Q: What is the starting design, and how does it sit on its target?

A: It is a 77-residue minibinder against a TIGR04076 family protein from the Terrabacteria group. Every structure and binding outcome here is computed, not measured.

Target: MRQVKITVLKKHFYADLADAYLTEGKAVGPCPLLEEGDTFTYEGGAEMPPGFCPWAWIDIYRGVSALSAGATYTPWNNRDGMQILCCTDGIRPVIFAIEAIKEKEY

Starting binder: SAYFAARNLQKIADFRDFVLAVVEEAEGASDADRAEVERRARELLQRAEDNAEDEDVLDEVIQQLPRLHHDFMERNQ

Computed backbone of the complex, before any changes:
């Protein structure tokens, strides 16, 4: 099993959709928890890395676990050992890069 | 606030779908393992529903479902 680095790649906020579909409209703003460039390390056991978002963790955990176990996605992805995932907030999604890193040897 | 509770209730409904998926995946296991997974997963759902306004409780509860699922899959490969 390999460790997986999770990076907050992009934060999106669709103010027009927020105004059209949310009671509070665009005042809800983008994700308040995560910032672009934040990194987290998955170390196994389905343990959410400290400081990550539990709701996003539910969305990506199986993908993180699969990558940790050696899943590959070429030729769709341009290289192995990574995947692009997101949380399921359709108004203000956060996009993650997950990347398998060297297996710890002790 | 009532707004946070309403938002969390939407997320808890999504969480319920994941609980049901975990319970469905357990159908191929022994009766005892299946019953235990279902009991624990439904208890997590009930705790989330009962605590929709408590972000600390929700954070704790929703993290436990991936752990439960992982432990089950390791036992029942």
């Amino acid at each position: 099993m390999r460790q997986v680095k999770i990076t907050v790649l992009k934060k999106h906020f669709y103010a027009d959709l927020a105004d059209a579909y949310l009671t509070e409209g665009k005042a809800v703003g983008p994700c308040p928890l995560l910032e672009e460039g934040d990194t987290f390390t998955y170390e196994g056991g389905a343990e959410m890395p400290p400081g990550f978002c539990p709701w996003a963790w539910i969305d990506i955990y199986r993908g993180v676990s699969a990558l940790s176990a050696g899943a590959t996605y070429t030729p769709w992805n341009n290289r192995d050992g990574m995947q692009i995932l997101c949380c399921t907030d359709g108004i203000r999604p956060v996009i993650f890069a997950i990347e398998a890193i060297k297996e710890k040897e002790y | 606030s009532a707004y946070f509770a309403a938002r969390n209730l939407q997320k808890i409904a999504d969480f319920r779908d994941f609980v049901l998926a975990v319970v469905e995946e357990a159908e191929g296991a022994s009766d005892a393992d299946r019953a235990e997974v279902e009991r624990r997963a439904r208890e997590l759902l009930q705790r989330a529903e009962d605590n929709a306004e408590d972000e600390d409780v929700l954070d704790e509860v929703i993290q436990q479902l991936p752990r439960l699922h992982h432990d089950f899959m390791e036992r029942n490969q």

From the binder's first helix, Tyr3 lies against target Glu24, Arg7 pairs with Asp89 near the like-charged Arg92, Lys11 rests on Trp55, Phe15 on Ile58, and Phe18 on Ile58 and Arg62. From its third helix, Asp59 meets target Pro54, Ile62 covers Pro54 and Trp55, and Pro66 covers Ile58 and Tyr61. Binder Gln63, Arg67 and His70 follow a target loop, touching Met48, Glu47 and Gly45–Ala46 respectively. This design is the current lead until a mutant beats it.

Q: What happens with Tyr3 to Arg plus Pro66 to Leu?

A: The mutant is inferior by the score and cannot be placed reliably on the target. Tyr3 lay against target Glu24, and Pro66 against Ile58 and Tyr61. Leucine may be too bulky for proline's spot, though the pair leaves the cause open.

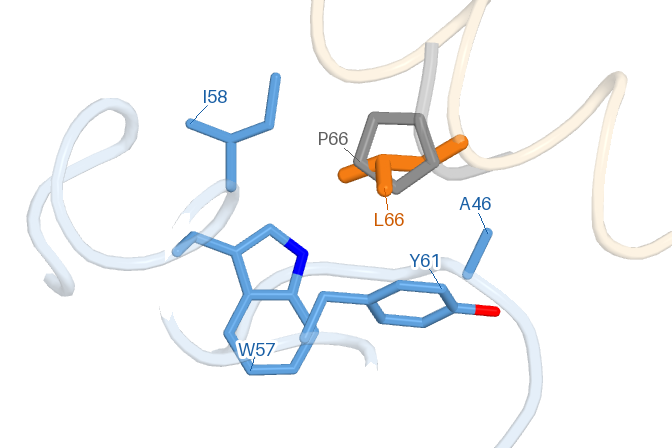
Pro66 to Leu beside target Ala46, Trp57, Ile58 and Tyr61, with the old side chain gray, the new one orange and target residues blue. Throughout, dashed lines are the polar contacts of just the one model drawn; the description keeps to bonds found in a majority of the models.

Q: And Arg7 to Lys?

A: It ties with the current lead in silico. Lysine keeps the positive charge, the salt bridge to target Asp89 and the proximity to Arg92. Binder His69 adds a hydrogen bond to target Tyr61, without evident benefit.

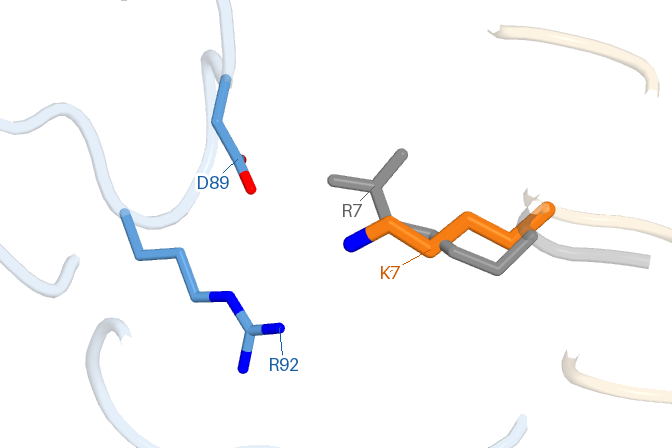
Arg7 to Lys beside target Asp89 and Arg92.

Q: What about Tyr3 to Arg with His69 to Tyr?

A: Expected binding is about the same. Arg3 turns the contact with target Glu24 into a salt bridge, and Tyr69 leans on target Tyr61, which histidine only grazed. Binder Lys11 gains a salt bridge to target Asp59, but Phe18 and Pro66 leave target Ile58. Arg3 being tolerated here casts suspicion on Leu66 earlier.

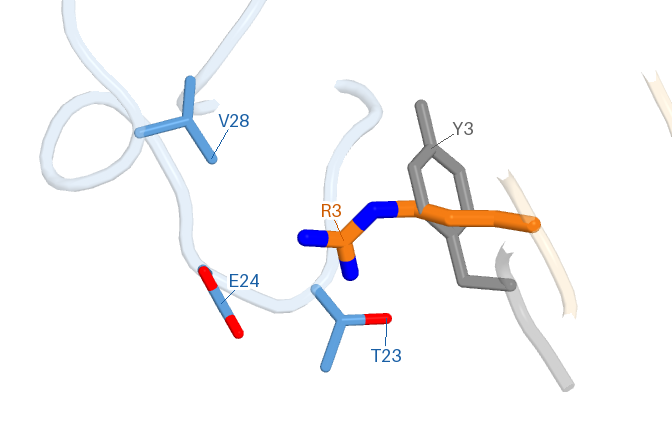
Tyr3 to Arg near target Thr23, Glu24 and Val28, with the old binder overlaid on the new pose.

Q: How does Phe15 to Trp with Pro66 to Ser fare?

A: It is less likely to bind, by the model, and its placement is uncertain. Both original residues touched target Ile58. Tryptophan could crowd that patch, or polar serine could cover it poorly.

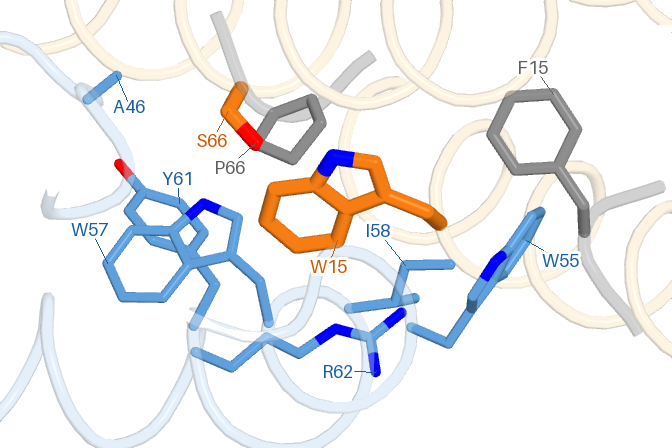
Pro66 to Ser and Phe15 to Trp, with target Trp55, Ile58 and Tyr61 among the residues drawn.

Q: Arg7 to Asn together with Lys11 to Arg?

A: The score is essentially unchanged. Asn7 gives up the salt bridge to target Asp89, while Arg11 stays on target Trp55 and hydrogen-bonds to Thr88. Either long, basic side chain seems to suit position 11.

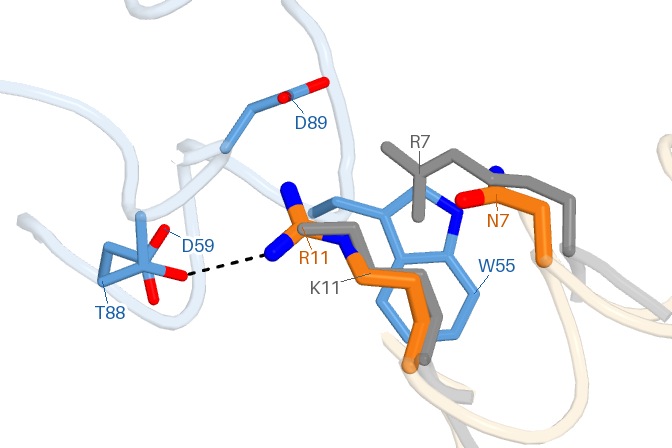
Lys11 to Arg and Arg7 to Asn near target Trp55, Asp59, Thr88 and Asp89.

Q: What of Arg7 to Ile with Phe18 to Val?

A: This mutant underperforms in silico, with no trustworthy binding arrangement. Isoleucine cannot pair with target Asp89, and valine is probably too short to replace phenylalanine against target Ile58 and Arg62. Either could contribute.

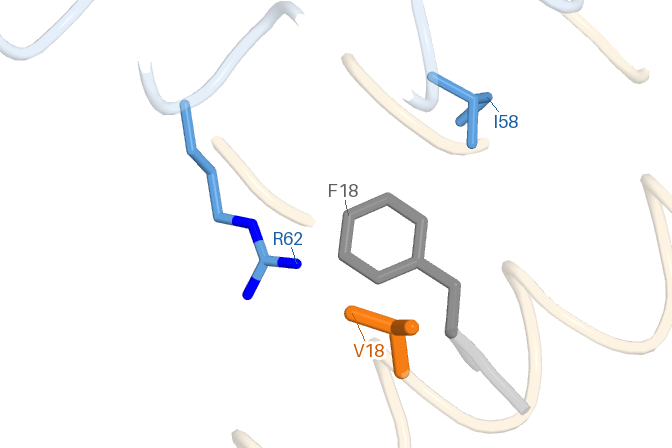
Phe18 to Val near target Ile58 and Arg62, with the mutant overlaid on the earlier pose.

Q: And Phe18 to Ile with His70 to Gln?

A: A weaker binder is expected, again without a dependable pose. A shorter, branched residue replaces Phe18, and a flexible amide replaces the ring lying on target Gly45 and Ala46. Their effects cannot be separated.

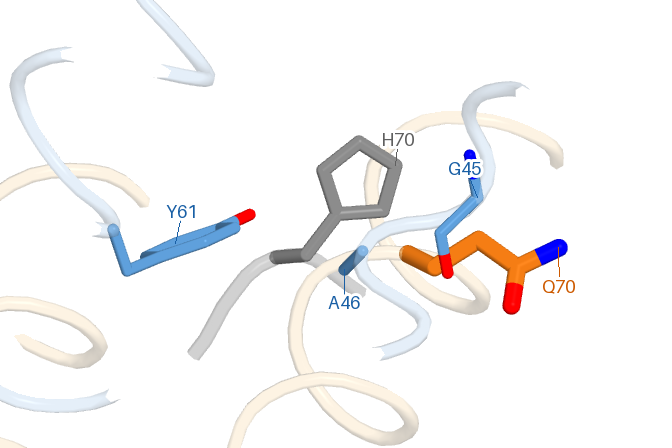
His70 to Gln near target Gly45, Ala46 and Tyr61.

Q: What does Tyr3 to Leu with Asp59 to Met do?

A: It scores level with the current lead. Leu3 lets go of target Glu24, while Met59 still touches target Pro54. The binder repositions, bringing its Asn8 onto target Trp55 as Lys11 trades that ring for a salt bridge to target Asp59.

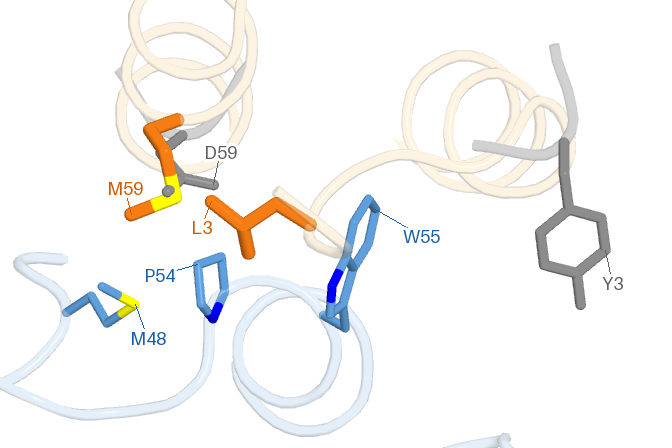
Tyr3 to Leu and Asp59 to Met, with target Met48, Pro54 and Trp55 drawn and the old binder overlaid on the new pose.

Q: Lys11 to Tyr on its own?

A: By the score it is inferior, and the model finds no convincing fit. Lysine laid its flexible chain on target Trp55, in a region flanked by target Asp59 and Asp89. A rigid, uncharged ring plausibly suits neither the space nor the charge.

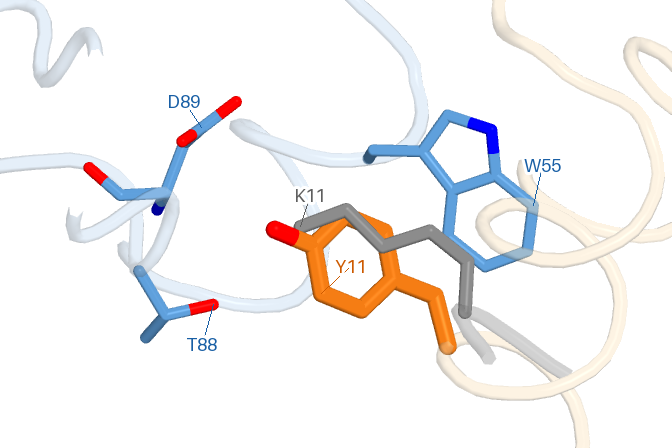
Lys11 to Tyr near target Trp55, Thr88 and Asp89, with the mutant overlaid on the earlier pose.

Q: How about Phe18 to Met?

A: It is about as likely to bind, by the model. Methionine loses target Arg62 but keeps Ile58. A long hydrophobic chain may substitute here better than the branched valine or isoleucine, although those came with other substitutions.

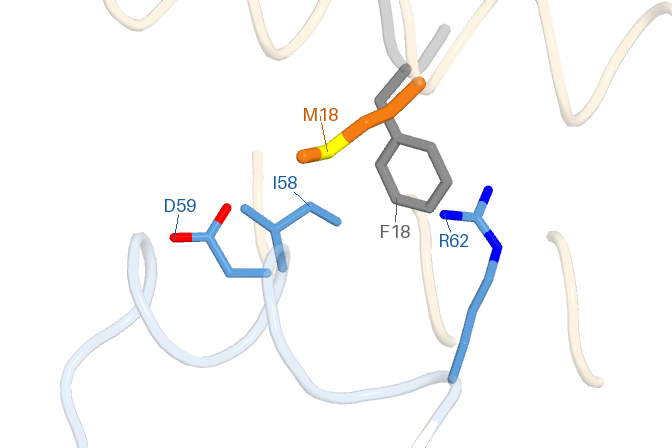
Phe18 to Met near target Ile58, Asp59 and Arg62.

Q: And Arg7 to Asn alone?

A: In silico, it makes no real difference. The salt bridge to target Asp89 disappears, but so does the like-charge encounter with target Arg92. The two may offset each other, or both may matter little.

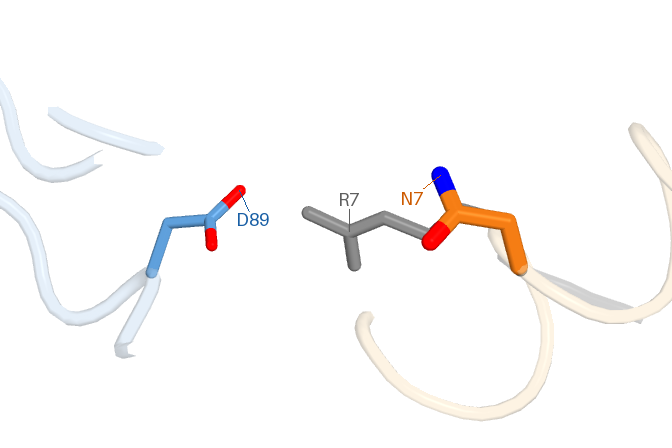
Arg7 to Asn near target Asp89.

Q: What comes of Ile62 to Val with Arg67 to Lys?

A: The mutant outperforms the current lead in silico, and both substitutions carry forward. Val62 keeps target Pro54 and Trp55 and adds Ile58. Lys67 keeps the salt bridge to target Glu47 and adds contact with Ala46. Binder Asn8 and Ile12 settle on target Trp55 and Lys11 pairs with target Asp59, though Tyr3 leaves Glu24 and Phe18 leaves Ile58. Smaller side chains may allow closer seating, but neither is tested alone.

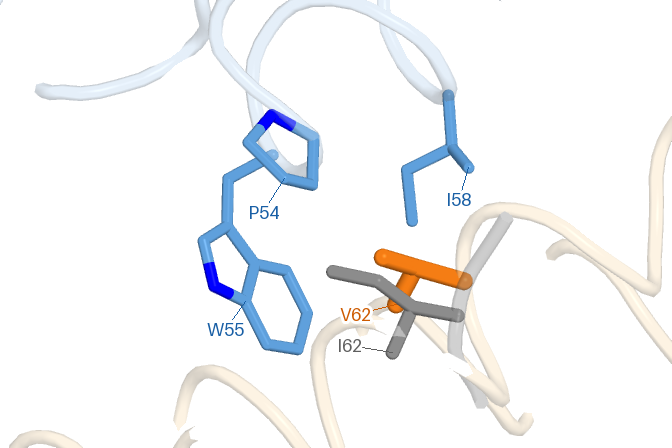
Ile62 to Val against target Pro54, Trp55 and Ile58.

Q: On that design, what about Phe15 to Asn with Gln63 to Ile?

A: It is expected to be a stronger binder and becomes the current lead. Asn15 retains target Ile58 but loses Tyr61, which Phe15 had come to touch. Ile63 spans target Met48 and Pro54, where glutamine met only Met48. Binder Asp59 gains a hydrogen bond to target Trp55, and Arg7 loses its salt bridge. Better hydrophobic coverage by Ile63 is a plausible but unisolated cause.

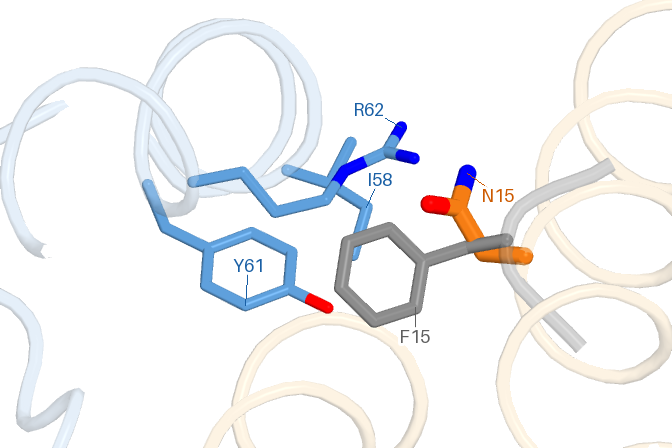
Phe15 to Asn near target Ile58, Tyr61 and Arg62.

Q: Does Val19 to Ile change anything?

A: The score stays about where it was. Neither side chain, in the first helix, holds a contact with the target. Binder Arg7 regains target Asp89, to no clear advantage.

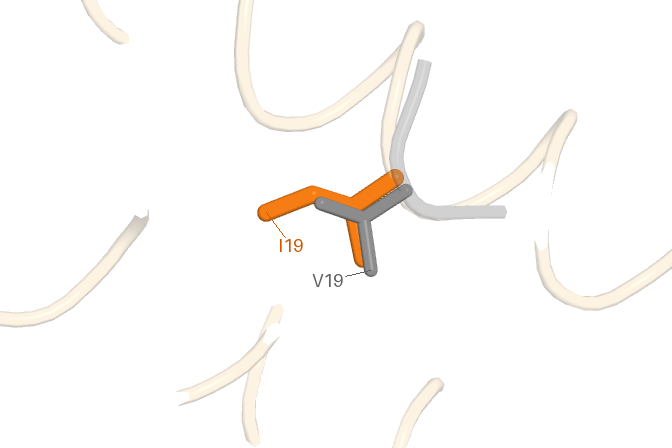
Val19 to Ile, with no target residue close enough to draw.

Q: What about the binder's Asp59 to Ala?

A: This mutant is superior by the score and takes over as the current lead. Alanine still touches target Pro54 but forfeits the hydrogen bond to Trp55, and binder Arg7 pairs with target Asp89. Shedding a charge beside hydrophobic residues may outweigh the lost bond. Small size may matter too, since the earlier mutant containing Met59 only tied.

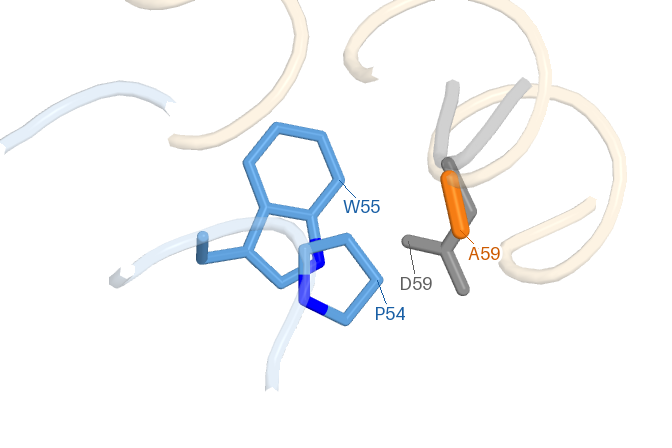
Binder Asp59 to Ala beside target Pro54 and Trp55.

Q: And Glu25 to Ala?

A: Predicted binding is effectively unchanged. This first-helix position stays clear of the target either way. Binder Asn15 picks up a hydrogen bond to target Arg62, while Arg7's salt bridge lapses.

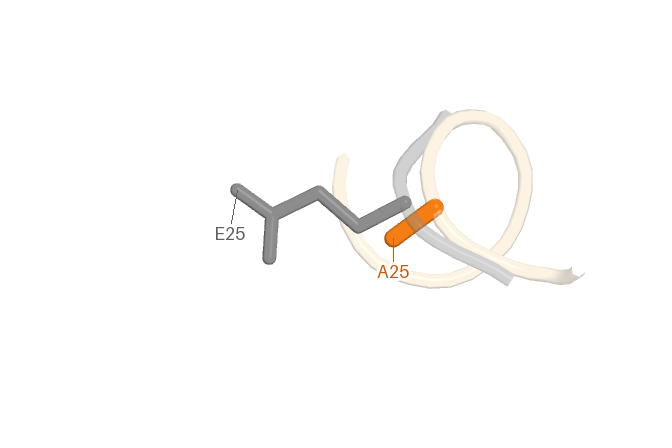
Glu25 to Ala, with no target residue close enough to draw.

Q: How does Phe18 to Tyr with His69 to Tyr do?

A: It is far less likely to bind, by the model. Tyr18 still rests on target Arg62, but Tyr69 loses the hydrogen bond that His69 makes to target Tyr61 in the current lead. That loss may matter, yet Tyr69 was tolerated in an earlier design, so the new hydroxyl at 18 could also be responsible.

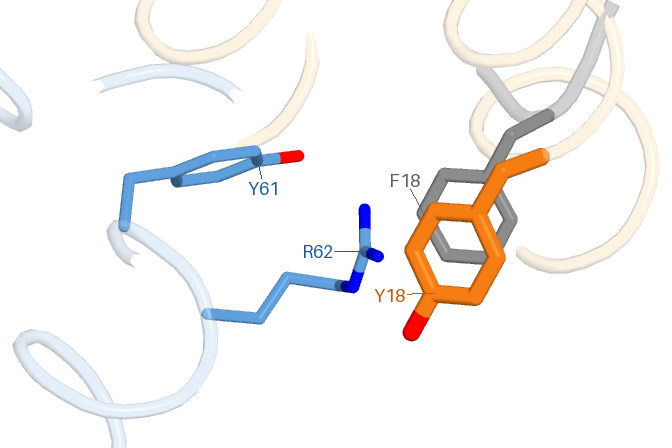
Phe18 to Tyr near target Tyr61 and Arg62.

Q: What about Lys11 to Glu with Leu65 to Phe?

A: It underperforms by a wide margin in silico. Lys11 lay along target Trp55, hydrogen-bonded to its backbone and to Thr88, and paired with target Asp59. Glutamate merely brushes Trp55. Phe65 loses leucine's faint contact with target Ile58, and binder Arg7, Ile63 and His69 also lose contacts. Reversing the charge near an aspartate is the likely culprit, though Phe65 may contribute.

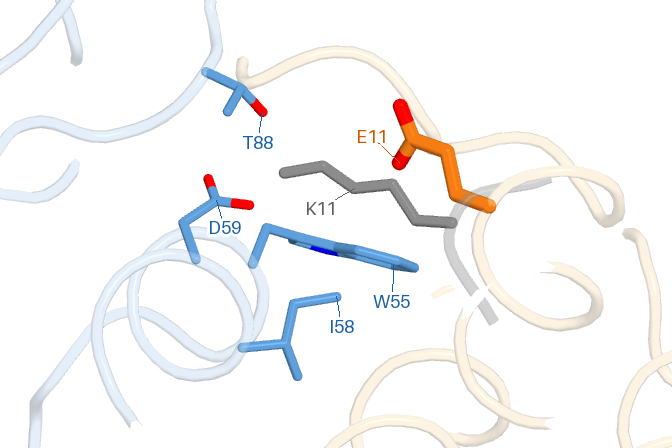
Lys11 to Glu near target Trp55, Ile58, Asp59 and Thr88.

Q: And Ala2 to Pro with Arg16 to Ala?

A: By the model it is more likely to bind, so both substitutions are kept. Neither first-helix position engages the target before or after, and binder Lys11 even loses its packing against target Trp55. The contacts do not explain the gain.

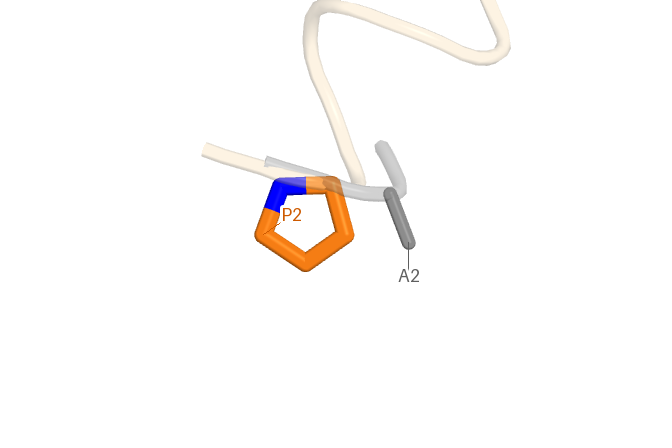
Ala2 to Pro, with no target residue close enough to draw.

Q: Which design is best overall?

A: That last mutant, which carries Pro2, Asn15, Ala16, Ala59, Val62, Ile63 and Lys67. It is far superior to the start by the score, and its interface is predicted with confidence.

Final binder: SPYFAARNLQKIADNADFVLAVVEEAEGASDADRAEVERRARELLQRAEDNAEDEDVLAEVVIQLPKLHHDFMERNQ

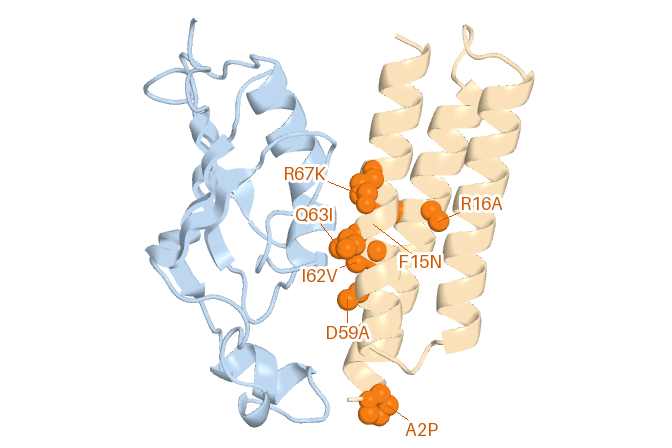
The final complex, with the target pale blue, the binder pale orange and side chains that differ from the start as orange spheres.

Q: What does this target want from a binder?

A: The predictions favor compact, nonpolar coverage of target Met48, Pro54, Trp55 and Ile58, supplied by binder Ala59, Val62, Ile63 and Pro66, with Asn8, Ile12 and Leu58 also surrounding Trp55. They favor a long, positive side chain at binder position 11, within reach of target Asp59 and Thr88.

Around that core, the best design places Lys67 against target Glu47, His69 on Tyr61, His70 on Gly45 and Ala46, Asn15 on Ile58, and Phe18 on target Arg62. Methionine is tolerated at 18, and binder positions 3 and 7 are fairly permissive, with Arg7's salt bridge apparently optional.

The clearest things to avoid are tyrosine at binder position 11 and aspartate at 59. Evidence from paired substitutions also argues, less firmly, against an acid at 11, valine, isoleucine or tyrosine at 18, and replacing Pro66.